The target is DNA helicase II from Actinomycetes.

Target sequence: MPRLAFAQSFWDGYDTLDKPVRAGMRKAMAKFQALSVAELNADKGLHLESVEKARDPRMRTIRVTDFWRGVVLAPDDGGSDTFLLVNVLPHRRLHLGGEAPVQREHRDPGPGGA

Starting minibinder sequence: SKEEERDKYLDFLLRRARRAYEEFVKLAKKEGYSDEEIEEILLEYAFGKRPKGLSPELERLLKDAVAVIPPQ

This is the structural model for those sequences.
Amino acid sequence: MPRLAFAQSFWDGYDTLDKPVRAGMRKAMAKFQALSVAELNADKGLHLESVEKARDPRMRTIRVTDFWRGVVLAPDDGGSDTFLLVNVLPHRRLHLGGEAPVQREHRDPGPGGA
Amino acid sequence: SKEEERDKYLDFLLRRARRAYEEFVKLAKKEGYSDEEIEEILLEYAFGKRPKGLSPELERLLKDAVAVIPPQ
Repeated sequence: MPRLAFAQSFWDGYDTLDKPVRAGMRKAMAKFQALSVAELNADKGLHLESVEKARDPRMRTIRVTDFWRGVVLAPDDGGSDTFLLVNVLPHRRLHLGGEAPVQREHRDPGPGGA
Repeated sequence: SKEEERDKYLDFLLRRARRAYEEFVKLAKKEGYSDEEIEEILLEYAFGKRPKGLSPELERLLKDAVAVIPPQ
């Protein structure tokens, strides 16, 4: 059975996540608790996918909410069935080549220093 | 309901893991480990490697800090 562990980078961002995102995380965690690796790979709701051109070939994303994704490292053949949760990010942040203009909630700049 | 109880349990596991992680980092820095060494220890332990040379207190905290969720 697979296990889920948490990296330092996940904890560094955890308190900044809204309650719905944290709840989505717990729903994803429940799947890691309940499903085999093969079942996780096939689960449509979890949407476990490889990341194109990732430097680490173990890198995958999972669906946390419609707008948020988890970044995990999948287990290799090193003798552990551990997925390592690295971060939880807005979907647009996963494509770092693009920009991350997610500030639609308010467009006022900071102090007028441009 | 059973779904609410599972959610509360998973929330408890996350809180325990976060607390243990924070205590681990604090103590490890006090014992002279760098940020890079701390990250390496956590990562290696998550993937099943046993740490070497940790104090008994750090080793105890490490087990909780890398909160590998057990199967049902």

All structures and binding changes here are computed predictions, not measurements.

## Mutant 1: positions 7, 18 and 68

The Asp7→Leu + Arg18→His + Val68→Asp mutant's predicted affinity for the target decreases sharply. In the starting binder, Asp7 forms a salt bridge with target Arg26, Arg18 pairs with target Asp15 while lying against Trp11 and Tyr14, and Val68 rests on target Arg3. The mutant cannot be placed reliably on the target. Removing the salt-bridging charges is a plausible cause, but the substitutions cannot be judged separately. The starting design remains the current lead.

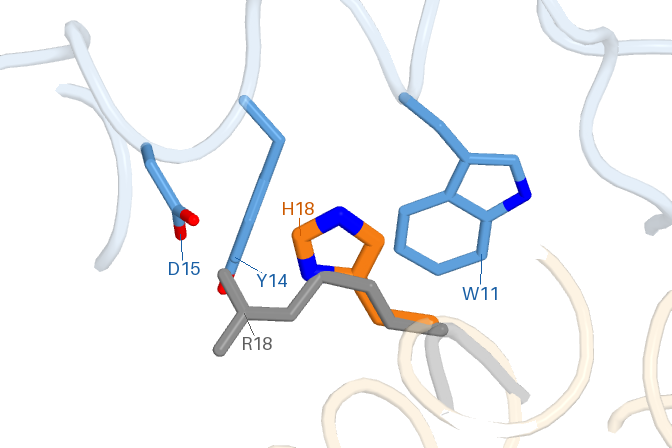
Arg18→His, with the old side chain in gray, the new one in orange, and target Trp11, Tyr14 and Asp15 in blue. These views use one predicted model apiece and draw its polar contacts as dashes; the text counts only contacts that most of the models share.

## Mutant 2: positions 42 and 70

In this model, Leu42→Met + Pro70→Glu appears to leave the binder better at binding the target. In binder helix 2, Leu42 has no consistent partner, whereas the longer methionine reaches target Gln8. In the binder's tail, Pro70 only grazes target Gln33; glutamate makes a backbone hydrogen bond to it and a salt bridge with target Arg3. Either substitution could supply the gain, and both enter the current lead.

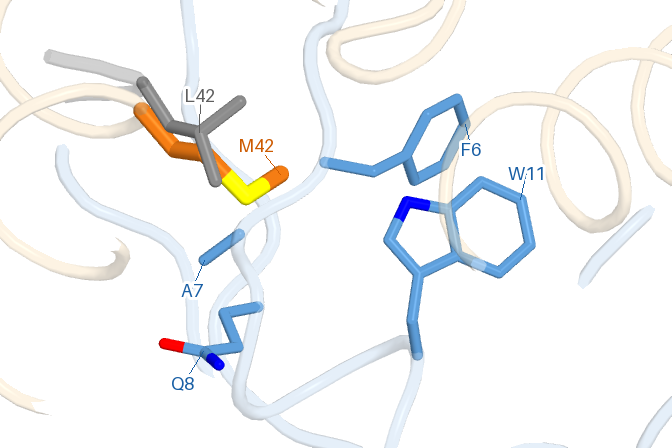
Leu42→Met beside target Phe6, Ala7, Gln8 and Trp11.

## Mutant 3: positions 21 and 46

The likely effect of Tyr21→Ala + Ala46→Leu is that modelled binding gets much weaker. Tyr21, in binder helix 1, hydrogen bonds to target Gln8 and Asp12 and lies against Gln8 and Trp11. Binder Ala46 skims target Ala5, Thr82 and Leu84. No convincing complex emerges, perhaps because alanine cannot replace the tyrosine's contacts, or because leucine needs more room than position 46 offers.

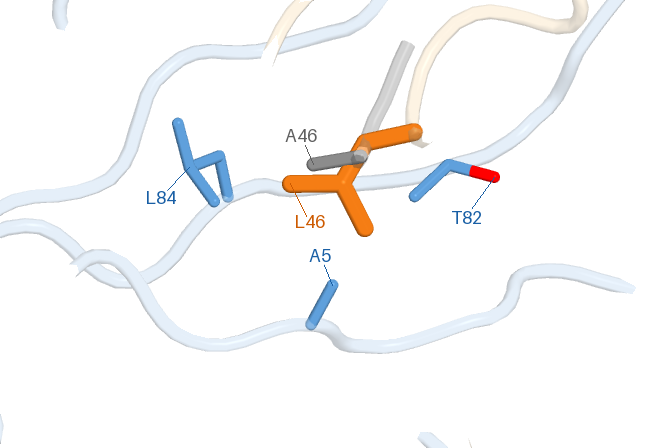
Ala46→Leu near target Ala5, Thr82 and Leu84.

## Mutant 4: position 10

The way I see it, Leu10→Phe is a predicted loss for binding. Binder Leu10 sits against target Arg26, Met29 and Ala30, and the ring extends this contact to Gln33. Elsewhere, however, binder Leu14 leaves target Arg26, Tyr21 loses its hydrogen bond to target Asp12, and Met42 leaves target Gln8. The larger side chain may shift how this binder sits, and the mutant is dropped.

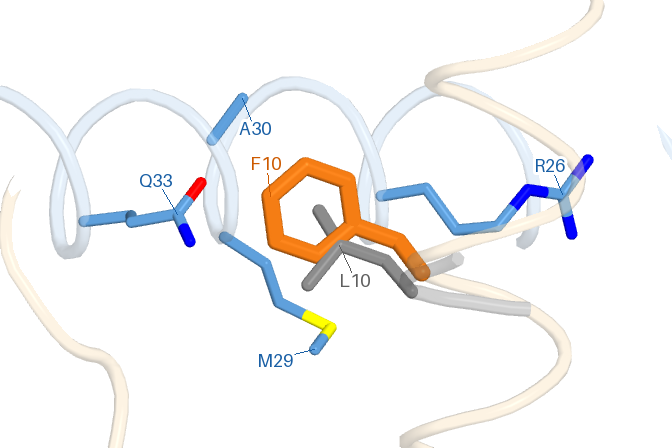
Leu10→Phe against target Arg26, Met29, Ala30 and Gln33.

## Mutant 5: positions 11, 46 and 65

With Asp11→Asn + Ala46→Ser + Ala65→Ser, computed affinity decreases. Neutral Asn11 cannot keep the binder's salt bridge from this position to target Arg26. Ser46 gains contact with target Leu84, but position 65 trades a backbone hydrogen bond to target Trp11 for a faint touch on Phe6. Binder Ile69 also loses its backbone pairing with target Leu4. The lost polar interactions probably outweigh the added packing.

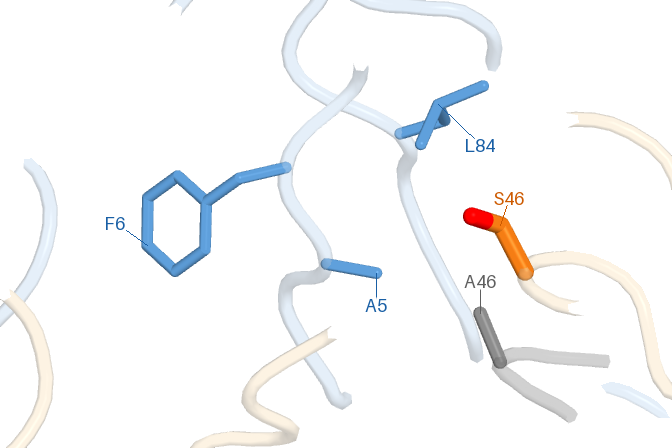
Ala46→Ser near target Ala5, Phe6 and Leu84.

## Mutant 6: position 42

In this model, Met42→Phe appears to leave the binder no better or worse at binding. Methionine contacts target Gln8, while the ring meets target Phe6 instead. Meanwhile, binder Arg6, Ala17 and Tyr21 lose interactions with target Ala30, Trp11 and Asp12, respectively. The aromatic contact may just offset these losses, and the current lead keeps Met42.

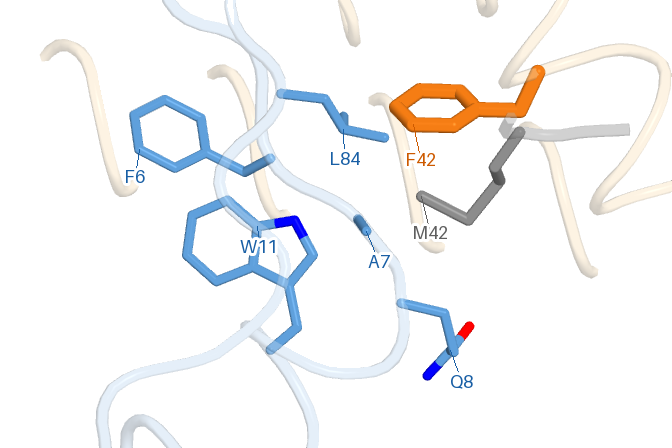
Met42→Phe among target Phe6, Ala7, Gln8, Trp11 and Leu84.

## Mutant 7: positions 17, 21 and 69

The expected effect of Ala17→Leu + Tyr21→Ser + Ile69→Leu is that binding gets weaker. Binder Leu17 reaches target Phe6 as well as Trp11, and Leu14 gains target Tyr14. Leu69 preserves isoleucine's backbone bond and its packing with target Leu4, Phe6, Met29 and Gln33. Ser21 still hydrogen bonds to target Gln8, but lacks the ring's packing and the bond to target Asp12. That makes position 21 the main suspect, though it is not isolated here.

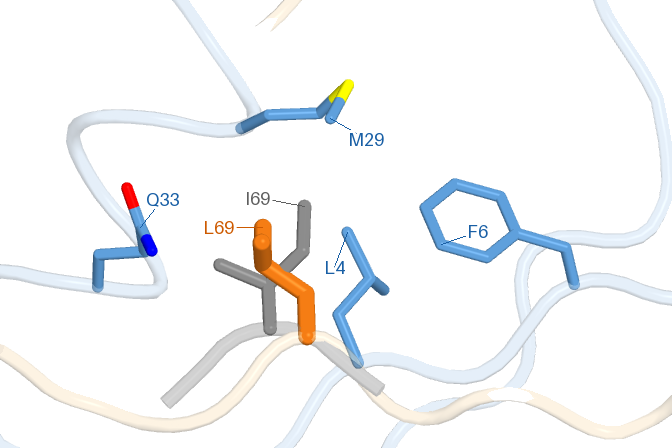
Ile69→Leu against target Leu4, Phe6, Met29 and Gln33.

## Mutant 8: positions 9 and 72

As I read the prediction, Tyr9→Phe + Gln72→Val is a non-event for binding. Either ring at binder position 9 merely brushes target Gln33. Val72 keeps the glutamine's contact with that residue and adds a hydrogen bond between backbones. A bond at a potentially mobile chain end may be worth little, and neither substitution is kept.

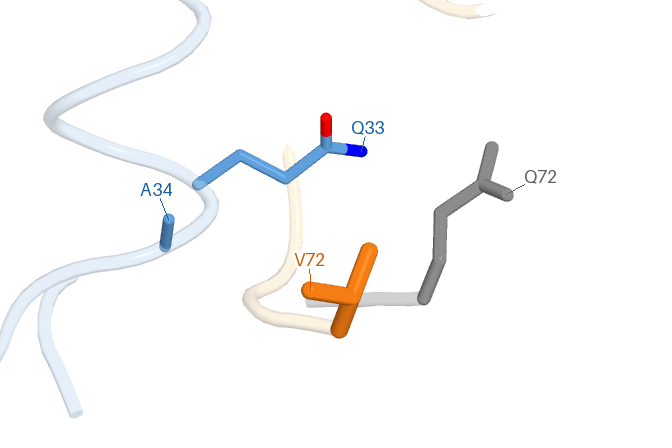
Gln72→Val near target Gln33 and Ala34, with the old binder laid onto the new pose.

## Mutant 9: positions 42 and 66

The Met42→Leu + Val66→Tyr mutant's predicted affinity decreases. Binder Tyr66 settles against target Ala5, which valine hardly reaches, but restoring Leu42 gives up target Gln8. Binder Ala17, Tyr21 and Ala67 also lose interactions with target Trp11, Asp12 and Phe6, respectively. This fits a useful role for methionine, although the bulky tyrosine could also be responsible.

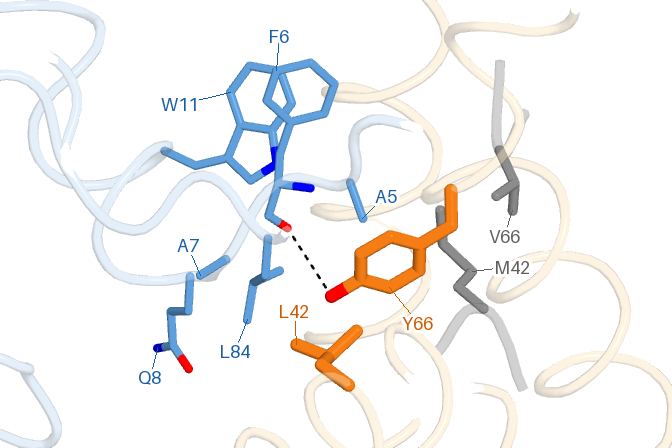
Met42→Leu + Val66→Tyr with target Ala5, Phe6, Ala7, Gln8, Trp11 and Leu84.

## Mutant 10: position 21

In this model, Tyr21→Gln appears to leave binding about where it was. The tyrosine's contacts give way to hydrogen bonds with target Trp11 and the backbone of target Phe6. Binder Leu14 exchanges target Arg26 for Tyr14, and binder Ala17 loses target Trp11. A ring therefore seems dispensable if a sufficiently long polar side chain finds other partners. The current lead retains Tyr21.

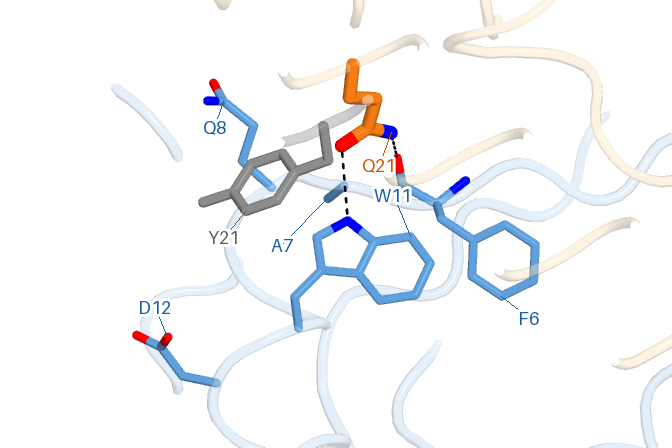
Tyr21→Gln beside target Phe6, Ala7, Gln8, Trp11 and Asp12.

## Mutant 11: positions 9 and 39

The likely effect of Tyr9→Pro + Glu39→Pro is far weaker computed binding. Binder Tyr9 is only marginally in touch with target Gln33, and Glu39 makes a backbone hydrogen bond to target Gln8. The mutant has no dependable bound arrangement. Both positions lie in helices, and proline lacks the amide hydrogen that helical bonding uses, so damage to the fold is a reasonable inference.

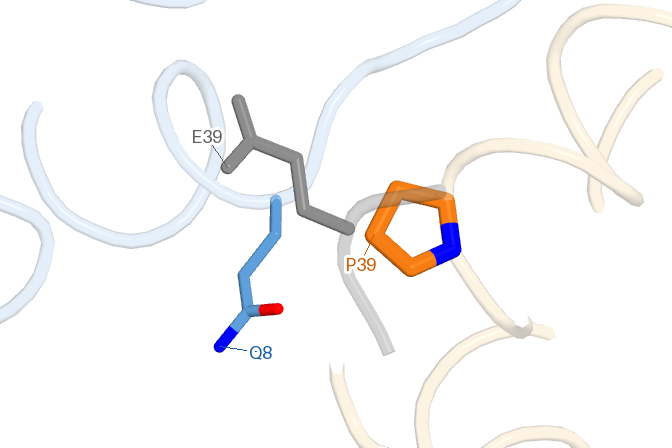
Glu39→Pro near target Gln8.

## Mutant 12: position 7

The way I see it, Asp7→Glu is a loss for modelled binding. Both acids lie against target Arg26 and form a salt bridge with it, so the local contacts do not explain the result. Farther along the helix, binder Tyr21 loses its hydrogen bond to target Gln8. Possibly the extra methylene keeps the charge pair only by nudging the helix.

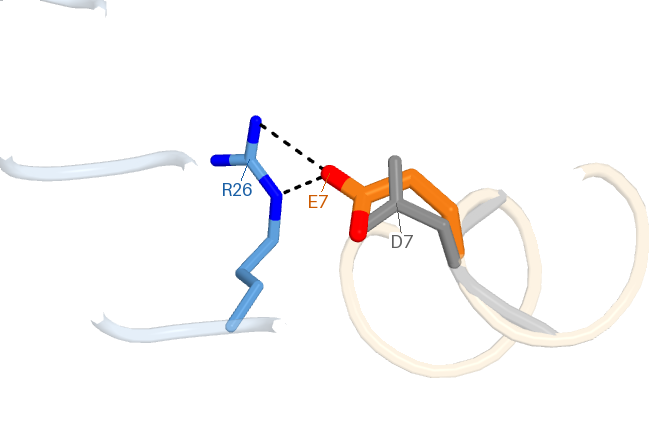
Asp7→Glu at target Arg26, with the old binder laid onto the new pose.

## Mutant 13: positions 38 and 67

Predicted affinity falls with Ile38→Asn + Ala67→Val. Before and after, binder position 38 scarcely meets target Gln8 and position 67 rests on target Phe6, so the contacts offer no explanation. Asparagine might weaken the binder's own hydrophobic packing, or branched valine might constrain its tail.

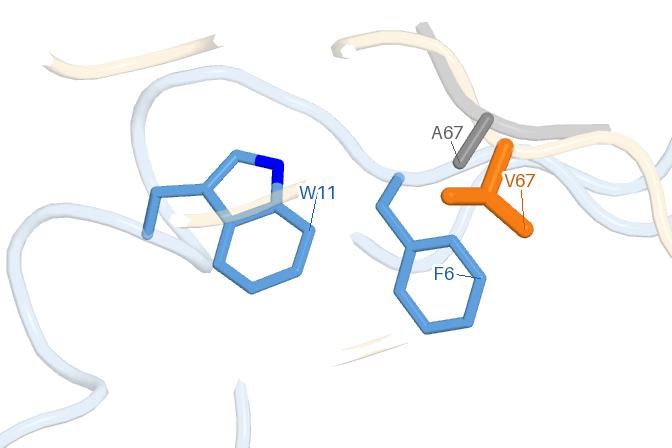
Ala67→Val beside target Phe6 and Trp11.

## Mutant 14: position 7

In this model, Asp7→Phe appears to leave the binder far worse at binding. Phenylalanine has no charge with which to replace the aspartate's salt bridge to target Arg26, and the binder's placement becomes uncertain. Together with the glutamate result, this suggests that both charge and size matter here.

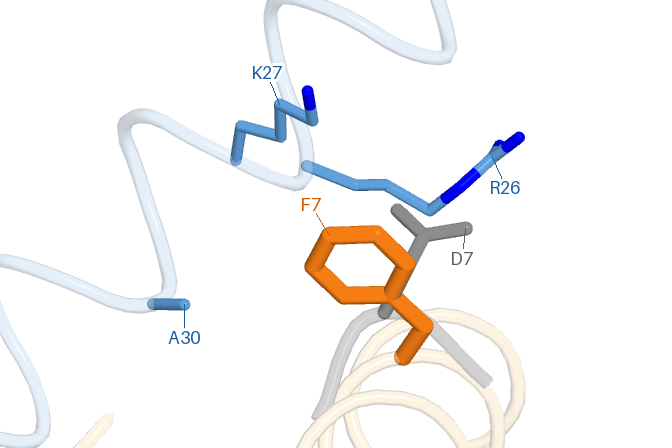
Asp7→Phe near target Arg26, Lys27 and Ala30.

## Mutant 15: position 18

The expected effect of Arg18→Gly is that binding gets much weaker. Binder Arg18 does two jobs: its long side chain covers target Trp11 and Tyr14, and its charged tip pairs with target Asp15. Glycine can do neither and also tends to loosen helices. Any of these effects could explain why no reliable complex is found.

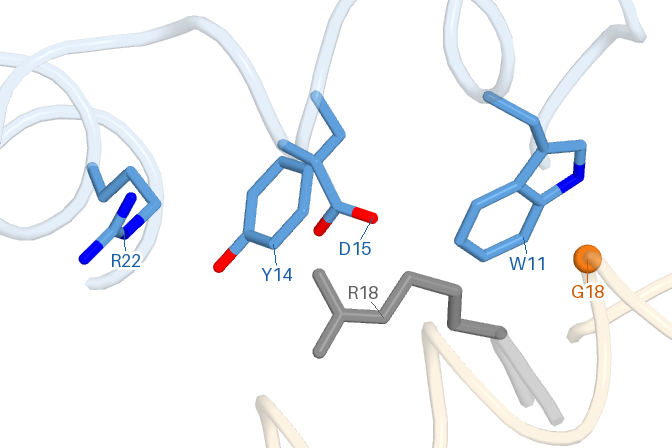
Arg18→Gly with target Trp11, Tyr14, Asp15 and Arg22.

## Mutant 16: position 7

I read Asp7→Pro as a large predicted loss for binding. The acid facing target Arg26 is gone, and the binder has no well-defined position on the target. Proline may distort helix 1, but phenylalanine also fares very badly here, so the missing charge is the simpler shared explanation.

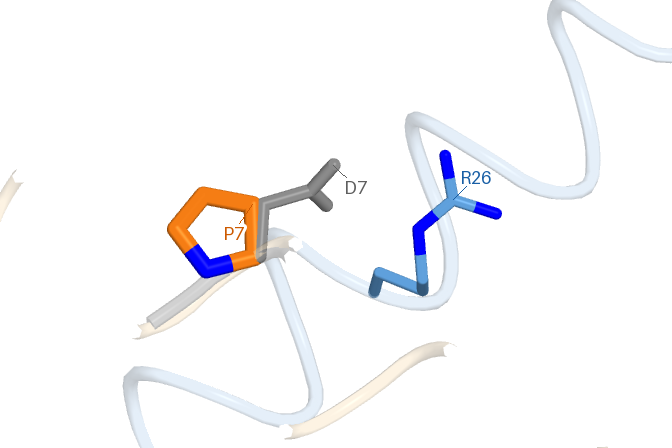
Asp7→Pro near target Arg26, with the mutant laid onto the earlier design's pose.

## Mutant 17: positions 18 and 38

The Arg18→Gly + Ile38→Glu mutant's computed affinity drops steeply. The binder gives up the arginine that engages target Trp11, Tyr14 and Asp15, and gains an acid at a position just within reach of target Gln8. No trustworthy complex results. Arg18→Gly alone produces a large loss, so we learn only that Glu38 does not rescue it.

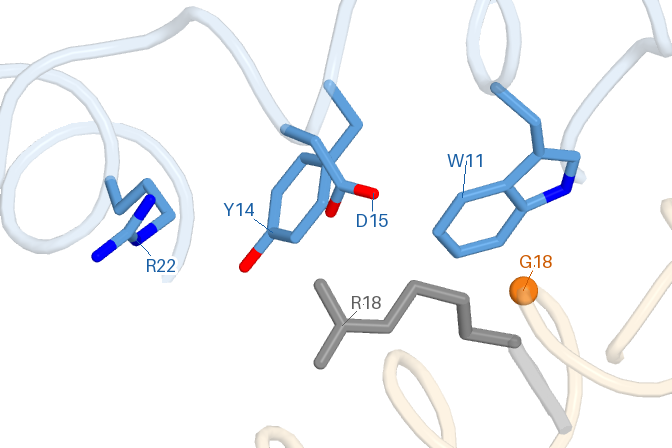
Arg18→Gly in the double mutant, with target Trp11, Tyr14, Asp15 and Arg22.

## Mutant 18: position 41

In this model, Ile41→Leu appears to leave the binder far better at binding the target. Neither side chain makes a lasting target contact, so the interface contacts do not account for the gain. Leucine favors helices more than β-branched isoleucine does, and may improve helix 2 or its packing within the binder. This mutant becomes the current lead.

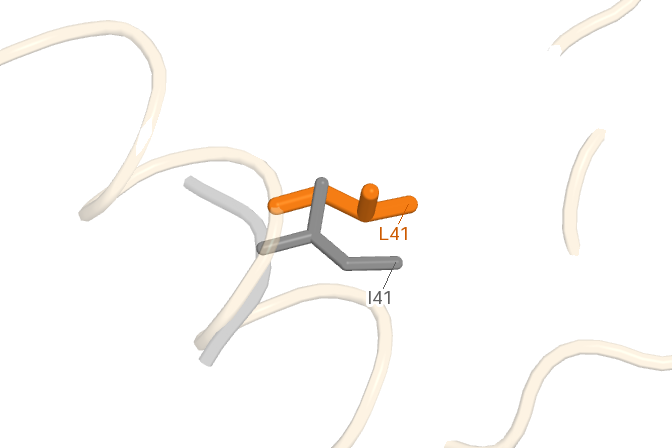
Ile41→Leu, with no target residue close enough to be drawn.

## Mutant 19: positions 10, 39 and 43

The likely effect of Leu10→Phe + Glu39→Arg + Leu43→Glu is that predicted binding gets stronger. Where binder Leu43 only skims target Leu84, Glu43 forms a salt bridge with target Arg58. Arg39 keeps the backbone hydrogen bond to target Gln8, Phe10 again adds target Gln33, and binder Ala46 gains a backbone hydrogen bond to target Thr82. The salt bridge is an attractive explanation, since Phe10 alone is unfavorable in an earlier background, but no single substitution can be credited. All three are kept.

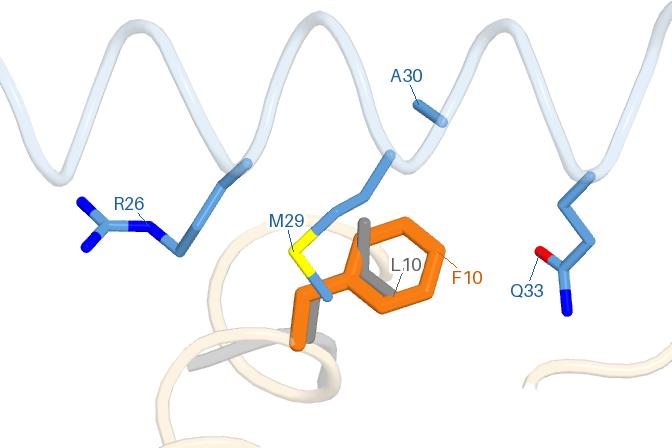
Leu10→Phe in the triple mutant, against target Arg26, Met29, Ala30 and Gln33.

## What the predictions favor

Mutant 19 is the best design overall, with a confidently modelled interface and far better predicted binding than the start. It carries Leu10→Phe + Glu39→Arg + Ile41→Leu + Leu42→Met + Leu43→Glu + Pro70→Glu.

Final sequence: SKEEERDKYFDFLLRRARRAYEEFVKLAKKEGYSDEEIRELMEEYAFGKRPKGLSPELERLLKDAVAVIEPQ

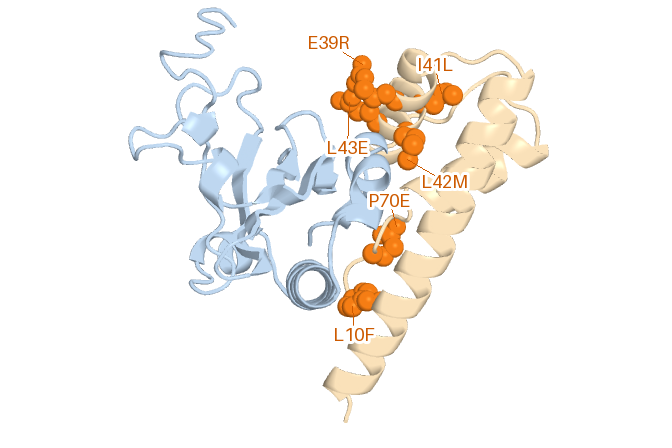
The final complex, with the target in pale blue, the binder in pale orange and side chains that differ from the start as orange spheres.

The predictions favor a hydrophobic center bordered by matched charges. Binder Phe10, Leu14, Ala17, Ala67 and Ile69 together cover the patch around target Phe6, Trp11 and Met29, while binder Phe47 rests on target Thr82 and Leu84. The best-supported charged residues are a short acid at binder position 7, facing target Arg26, and arginine at 18, spanning target Trp11, Tyr14 and Asp15. Acids at binder positions 11, 43 and 70 complement target Arg26, Arg58 and Arg3, respectively, though each is tested only in combination.

Near target Gln8 and Trp11, binder position 21 suits a long hydrogen-bonding side chain, tyrosine or glutamine, and position 42 accepts methionine or phenylalanine. Leucine is favored at 41, despite having no steady target partner. The binder's backbone at 66, 69 and 72 pairs with that of target Phe6, Leu4 and Gln33.

The predictions argue against removing the charged side chains at binder positions 7 and 18 or lengthening the acid at 7. Less directly, they disfavor small residues at 21, proline within the helices, and added bulk that gains one contact at the expense of others.